The surface that this antibody Fv covered was mostly helical, with an exposed tryptophan, a cluster of arginines and a strand along one side. It belonged to an Lrp/AsnC family transcriptional regulator from Candidatus Bathyarchaeota.

Target: MPIAFVLINAEIGSEGEVLQALRDIEGIEEAYSVYGVYDIVAKVKAESMDKLKDIVTWRIRRLNKVRSTLTMIVIEEMQR

Starting Fv: VH: EVQLQQSGTVLARPGASVKMSCKASGYEFTEDLNHWVKQRPGQGLEWIGTILLEEGFTSYNQKFKGKAKLTAVTSASTAYMEVSSLTNEDSAVYYCTRDEWTGGEYRDYWGQGTSVTVSS VL: DVLMTQTPLSLPVSLGDQASISCRSSQSLRATNGVDLVEWYLQKPGQSPKLLIYKASNRASGVPDRFSGSGSGTDFTLKISRVEAEDLGVYYCFQDISKATFGGGTKLEIK

Modelled complex:
């Protein structure tokens, strides 16, 4: 199944609100508030690349106070 | 206030292609989703597809895959739609639209529509 | 693909009447968090469409409280408690849980 890390910037002061809203989105396995250029990192897993892109397009970007996203598609996962 | 400005009326021949544009203007660009909607004369609304301007992700109605191609110039907040292999069935008004949260309120914005007429 | 079926196709009314428009989907429109992802639009004659209701029951900015949305799962209703002349036009339901689909439209018109 395709996996991506979606970097999210929120409106100033809204990072907690956005983080909490991500919890309700199907396909988001993990999300973290982070310190840096971006405010939130979300791990997204979906049945297909089309579905993964639809999660970003229709579920994440339509959230209130999301300013921008950058999606990084996972090519290979470390085995342990 | 956000305005969506669409390109002008197109008169085209069967078999040609048309590329139309949708440019957002205004002070508060926090969302980059642009949706495209078809409406034939006297008919209902039909979703064609959606583009996430910033990342270039596209989502198509299966009916329009291969017929419509969505692109964007993110720095100009402009979305484009190209409709190819035109037939009389493509004669319609084509709307672009977006929606966003502004000040805790959910608002939609629609372009004025681009009229396309395909004649033999 | 999700089909959206609206009834009636045409709804003649007198001003001041109540009006009720039904939308039925071929699949549940309920997201995992229990929110129904249904919108209602009005297209007045000669104008672009305009959002009335989102998430089944929330009025969009500037929409009068005579408009209300209800329903869940696969059955949704838009009600207008007292029809005014500015309410005339074509109403569309819309889903975006699985890509996007408009209903076929309901024309609200004067008897």
């Amino acid at each position: 199944m395709p996996i991506a890390f979606v970097l999210i910037n929120a409106e100033i002061g809204s990072e907690g609100e956005v983080l909490q809203a991500l919890r309700d989105i199907e396909g988001i396995e993990e999300a973290y508030s982070v310190y840096g250029v971006y405010d939130i990192v979300a791990k997204v897993k979906a049945e297909s690349m089309d579905k993964l892109k639809d999660i970003v397009t229709w579920r994440i970007r339509r959230l209130n106070k999301v300013r921008s996203t950058l999606t990084m598609i996972v090519i290979e996962e470390m085995q342990r | 206030e956000v305005q969506l400005q669409q390109s002008g009326t197109v008169l085209a021949r069967p078999g040609a292609s048309v590329k139309m544009s949708c440019k957002a203007s205004g002070y508060e660009f926090t969302e980059d989703l642009n949706h495209w909607v078809k409406q034939r004369p006297g008919q209902g609304l039909e979703w064609i597809g959606t583009i996430l301007l910033e990342e270039g992700f596209t989502s198509y109605n299966q009916k329009f895959k291969g017929k419509a191609k969505l692109t964007a110039v993110t720095s100009a907040s402009t979305a484009y739609m190209e409709v190819s292999s035109l037939t009389n069935e493509d004669s319609a008004v084509y709307y672009c639209t977006r929606d966003e949260w502004t000040g805790g309120e959910y608002r939609d914005y629609w372009g004025q529509g681009t009229s396309v007429t395909v004649s033999s | 693909d999700v089909l959206m079926t609206q009834t009636p196709l045409s709804l003649p009314v007198s001003l001041g009447d109540q009006a009720s428009i039904s939308c039925r989907s071929s699949q549940s429109l309920r997201a995992t968090n229990g929110v129904d992802l249904v919108e209602w639009y009005l297209q007045k004659p000669g104008q672009s469409p305009k959002l009335l209701i989102y998430k089944a029951s929330n009025r969009a900015s500037g929409v009068p409280d005579r408009f209300s949305g209800s329903g869940s799962g696969t059955d949704f209703t838009l009600k207008i408690s007292r029809v005014e002349a500015e309410d005339l036009g074509v109403y569309y339901c819309f889903q975006d849980i699985s890509k996007a689909t408009f209903g076929g439209g309901t024309k609200l018109e004067i008897k």

Every structure and outcome here was a computer's prediction, with nothing measured at the bench. Numbering runs sequentially along each chain. I'll mark antibody residues heavy or light, so unmarked residues are the target's, and I'll call the best design so far the parent.

## Mutant 1

We began with heavy D32L, heavy T50E and light A100K. The aspartate had paired with R61, while the threonine and alanine lay against W58. Placed in the parent, these edits seemed very unfavorable to predicted binding. No reliable pose emerged, perhaps because a salt bridge was gone and two charges crowded the tryptophan.

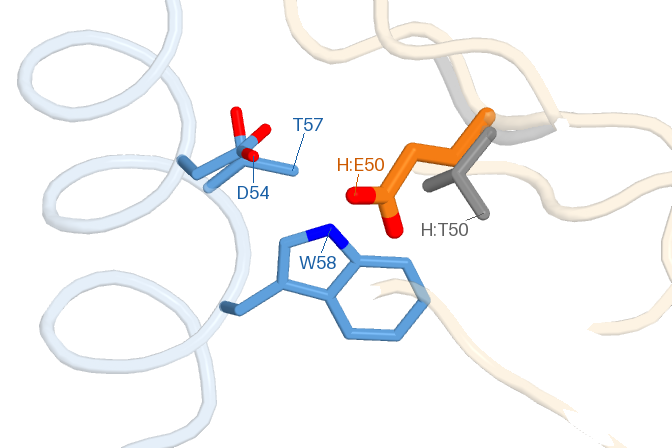
Heavy T50E is overlaid on the parent's pose near D54, T57 and W58, with the old side chain gray, the new orange and the target blue. These views use one predicted model apiece and draw its polar contacts as dashes; the description keeps to bonds found in a majority of the models.

## Mutant 2

Heavy T30Q changed a residue that grazed R61 and R67, and heavy D99W replaced a salt-bridge partner of R62. Against the parent, the prediction came out far worse. The antibody could not be placed confidently; a bulky, neutral ring was probably a poor substitute for the acid.

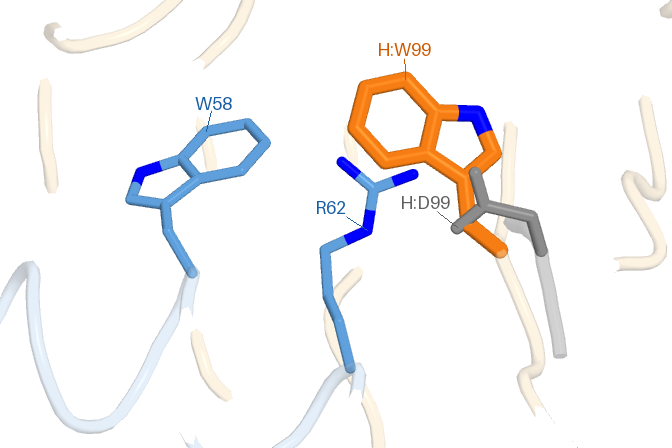
Heavy D99W is overlaid on the parent's pose beside W58 and R62.

## Mutant 3

Next came heavy L33N, at a contact with T57, R61 and R62, plus heavy T50V and light A100Y, both at contacts with W58. This mutant was modelled as a far worse binder than the parent. Its pose was uncertain, so crowding of W58 by tyrosine was only a guess.

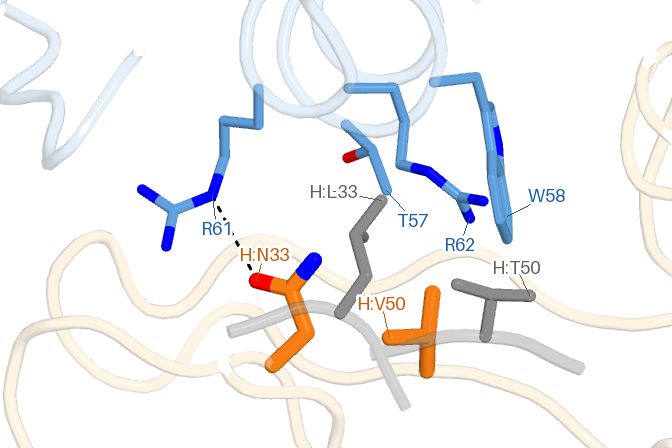
Heavy L33N and heavy T50V appear with T57, W58, R61 and R62.

## Mutant 4

Heavy E54P, heavy E55D and heavy F57M altered one loop. The first glutamate had paired with R61, the second had hydrogen-bonded to T69 and T71, and the phenylalanine had covered K53, V56 and T71. The edits compromised predicted affinity. Methionine kept the packing and added I73, but proline lost the salt bridge and the shorter aspartate held only T71, which may explain the decline.

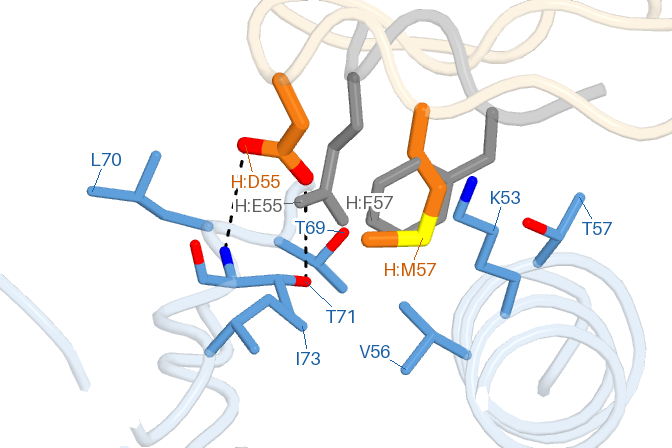
Heavy F57M and heavy E55D appear with K53, V56, T69, T71 and I73.

## Mutant 5

Heavy L52D replaced a leucine resting on R61. With it came heavy T30R and light L37V, where the old residues brushed R61 and R67, and R59, respectively. In the model, the set looked unfavorable to binding. The aspartate paired with R61 and the arginine bonded to the V66 backbone, while the valine had no steady contact. Apparently, new polar links were not enough.

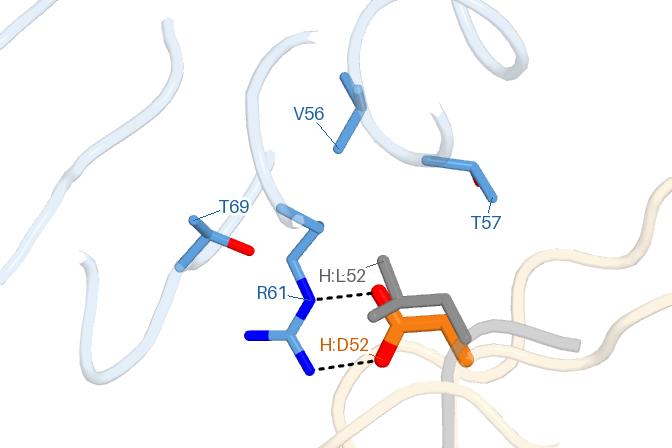
Heavy L52D appears with V56, T57, R61 and T69.

## Mutant 6

Heavy T50S and heavy L52V each trimmed one carbon, from side chains touching W58 and R61 respectively. The computed result fell far below the parent. With no dependable pose, contacts could not explain so large a drop.

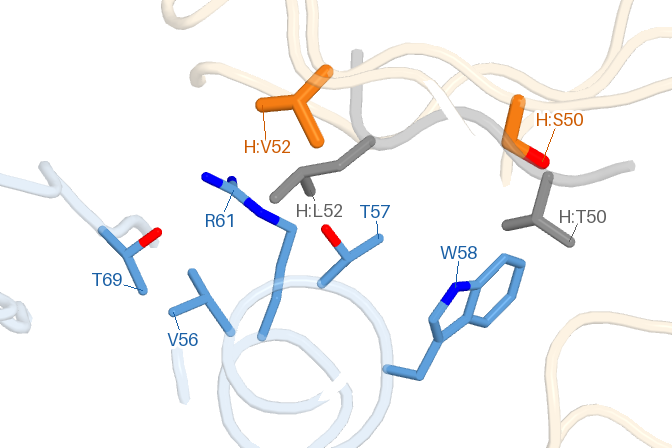
Heavy L52V and heavy T50S appear near T57, W58 and R61.

## Mutant 7

Heavy L52D, heavy F57D and heavy W101T made three hydrophobic residues polar. The first had touched R61, the second K53, V56 and T71, and the third N64. The mutant was predicted to bind far worse than the parent. It found no convincing pose, plausibly because so much packing surface went at once.

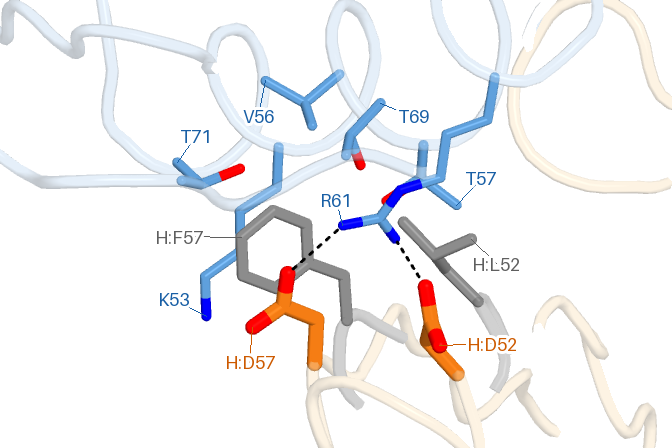
Heavy F57D and heavy L52D appear with K53, V56, R61 and T71.

## Mutant 8

Heavy L52R changed the leucine on R61, light L37T a faint contact with R59, and light I97V a residue bonded through its backbone to R59. Together they reduced expected affinity. The new arginine reached V56 and T69 but sat close to R61; the pose shifted, and heavy E54 lost its salt bridge. Charge repulsion may have contributed.

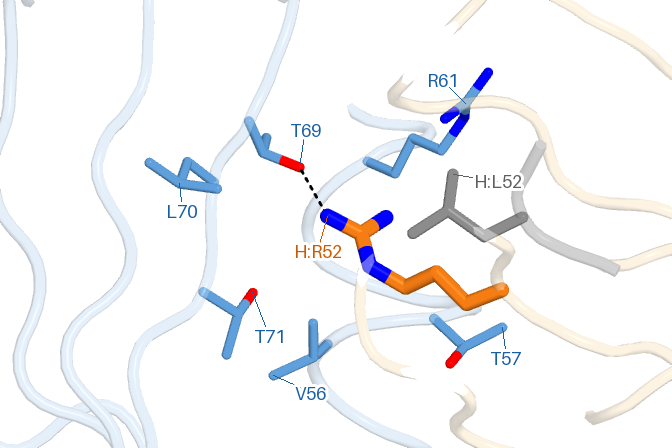
Heavy L52R appears with V56, R61 and T69.

## Mutant 9

Light D96N neutralized a residue that touched W58, made a backbone hydrogen bond to R59 and paired with R62. Light S98Q changed one with no steady contact. The pair appeared favorable to predicted binding, and this became the parent. Asparagine kept the W58 and R59 contacts without the salt bridge, and glutamine only skimmed R59, so the contacts left the gain unexplained.

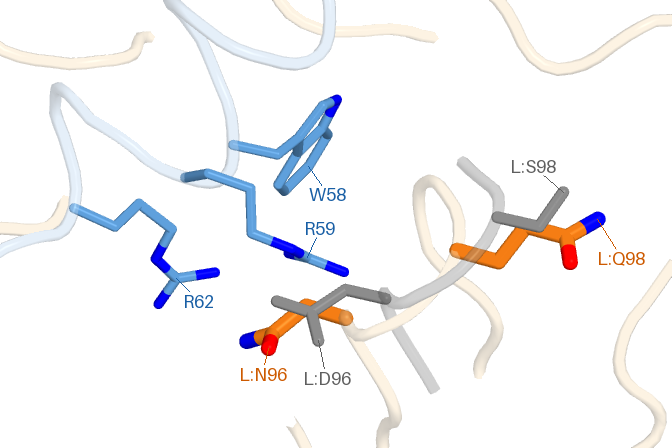
Light D96N and light S98Q appear with W58, R59 and R62.

## Mutant 10

Heavy T50S shortened a neighbor of W58, heavy S59A removed a hydroxyl bonded to D54 and W58, and light K99R replaced a lysine paired with D54. Compared with the new parent, the prediction was far worse. All three touched W58 and the salt bridge survived, but the hydroxyl's bonds vanished, as did two light-chain backbone bonds to R59. Those losses probably mattered.

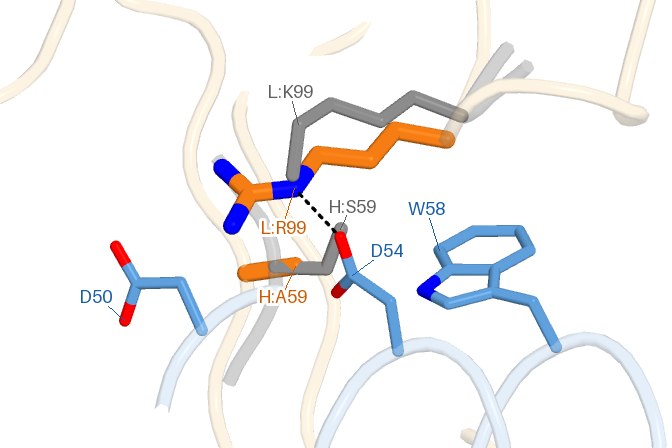
Light K99R and heavy S59A appear with D50, D54 and W58.

## Mutant 11

Heavy S59D revisited the serine bonded to D54 and W58, while light E39Q neutralized a partner of R62. This was a far weaker predicted binder than the parent. Aspartate still bonded to W58 but put negative charge beside D54, and glutamine lost hold of R62. Both changes likely spoiled the charge match.

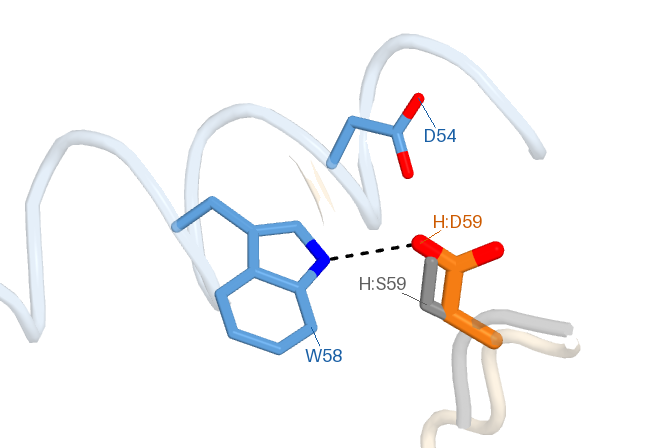
Heavy S59D appears beside D54 and W58.

## Mutant 12

Heavy T50E, heavy E55T and light E39R changed, in order, a contact with W58, the hydrogen bonds to T69 and T71, and a salt bridge to R62. Modelled affinity dropped sharply. In a shifted pose, the glutamate touched W58, but heavy H35 and heavy W47 no longer did. Threonine merely rested on T71 and I73, and arginine made no lasting contact, possibly repelled by R62.

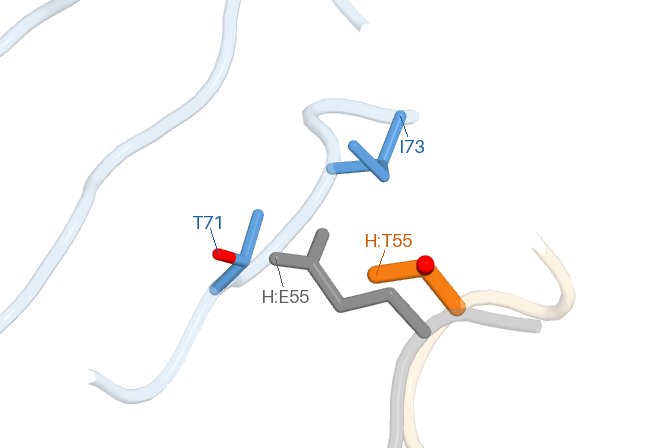
Heavy E55T appears with T71 and I73, with the parent overlaid on the new pose.

## Mutant 13

Heavy L52D, heavy F57I and light N33Q came together. The leucine had lain on R61, the phenylalanine on K53, V56 and T71, and the asparagine on D24. The combination seemed highly unfavorable to computed binding. Aspartate paired with R61, isoleucine lost V56, and glutamine reached A21, L63 and N64. Heavy W101 let go of R62 and N64, a possible cost, though no single edit could be blamed.

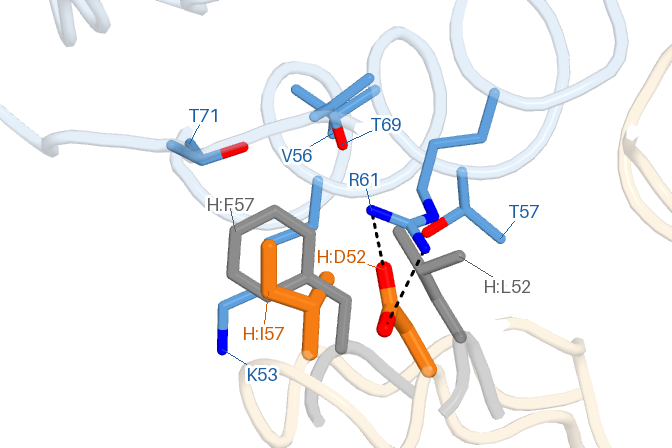
Heavy F57I and heavy L52D appear with K53, V56, R61 and T71.

## Mutant 14

Heavy E55R replaced the glutamate along T69 to T71, heavy S59I the serine bonded to D54 and W58, and light N96S the asparagine at W58 and R59. The prediction ranked far behind the parent. There was no trustworthy pose, perhaps because two hydrogen-bonding sites on the heavy chain were disturbed together.

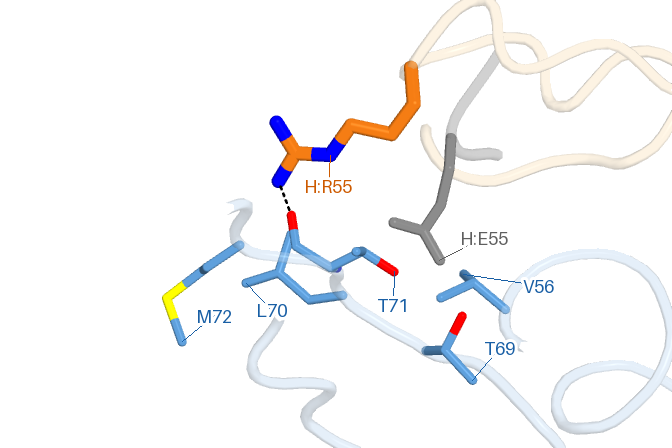
Heavy E55R appears with T69, L70 and T71.

## Mutant 15

Light V35I changed a residue without a steady partner, light N96S the contact with W58 and R59, and light K99R the partner of D54. This mutant was predicted to bind better than the parent and replaced it. Isoleucine grazed N64, serine stayed on W58 and hydrogen-bonded to R62, and arginine kept the salt bridge while lying against D54 and W58. That fit may have helped, although the last two edits had each appeared in a losing mutant.

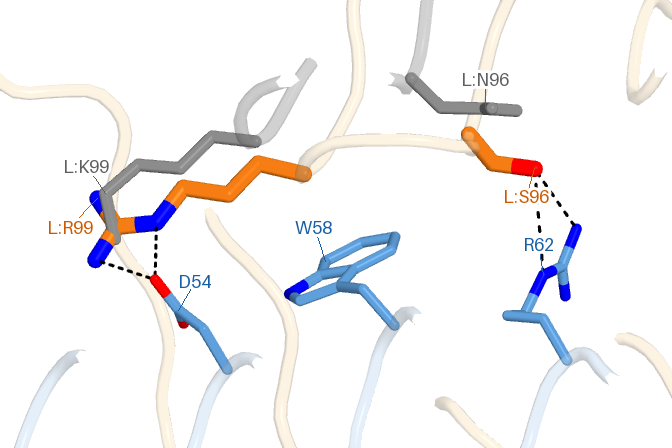
Light N96S and light K99R appear with D54, W58 and R62.

## Mutant 16

Heavy L52G removed the side chain on R61, while heavy T102D and heavy Y106F changed glancing contacts with E11 and R62. The edits left predicted affinity about the same, so the parent stayed. Glycine lost contact, phenylalanine still brushed R62, and aspartate paired with R67. Heavy L33 now touched R61, and gains may have offset losses.

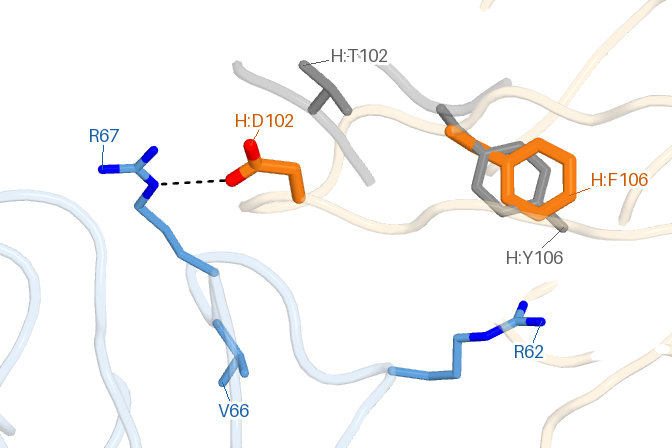
Heavy T102D and heavy Y106F appear with R62, V66 and R67, with the parent overlaid on the new pose.

## Mutant 17

Heavy L33E replaced a leucine against T57 and R62. It came with heavy F57I, at the contact with K53, V56 and T71, and light N33Q, where asparagine now only brushed A21, L63 and N64. The set looked favorable to modelled binding and was kept.

Glutamate bridged both R61 and R62, and isoleucine met K53, T71 and I73. Glutamine settled against its three neighbors and bonded to the N64 backbone, while heavy E31 gained bonds to Y38 and S68. The double salt bridge was an appealing explanation, since the other two edits had also been in mutant 13, but that mutant had a different parent and carried heavy L52D.

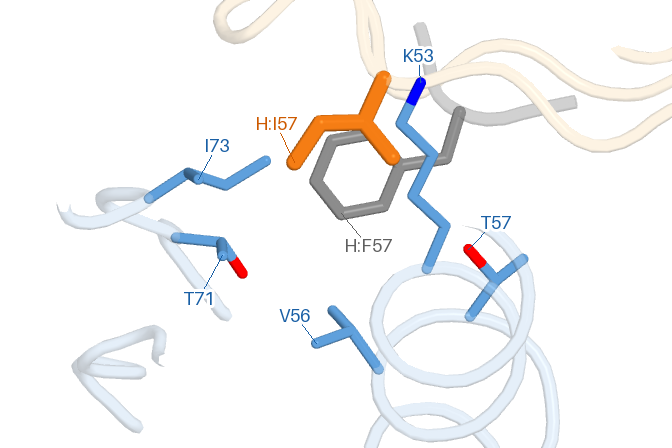
Heavy F57I appears with K53, V56, T71 and I73.

## What the predictions favored

Mutant 17 was the best overall, with a confident modelled interface and a prediction far better than the start. It carried heavy L33E and heavy F57I, plus the light-chain edits N33Q, V35I, D96S, S98Q and K99R.

Final Fv: VH: EVQLQQSGTVLARPGASVKMSCKASGYEFTEDENHWVKQRPGQGLEWIGTILLEEGITSYNQKFKGKAKLTAVTSASTAYMEVSSLTNEDSAVYYCTRDEWTGGEYRDYWGQGTSVTVSS VL: DVLMTQTPLSLPVSLGDQASISCRSSQSLRATQGIDLVEWYLQKPGQSPKLLIYKASNRASGVPDRFSGSGSGTDFTLKISRVEAEDLGVYYCFQSIQRATFGGGTKLEIK

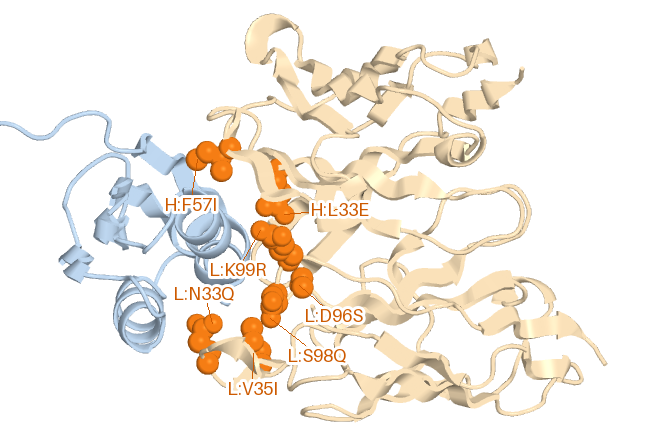
The final complex shows the target in pale blue, the antibody in pale orange and the side chains changed from the start as orange spheres.

No edit was tested alone, so these lessons were inferences. The predictions favored acids facing R61 and R62: glutamate at heavy 33, with heavy D99 and light E39 retained. Yet light 96 did well with a small, neutral polar residue, and aspartate at heavy 52 appeared only in losing mutants.

Around W58, they favored heavy W47, heavy T50 and a small light A100, with heavy S59 hydrogen-bonding and a positive residue at light 99 meeting D54. Along the strand, they favored glutamate at heavy 55 and a hydrophobic side chain at heavy 57, while glutamine at light 33 suited the patch around N64. They argued against added charge or bulk at heavy 50 and light 100, an acid beside D54, and arginines facing the target's own.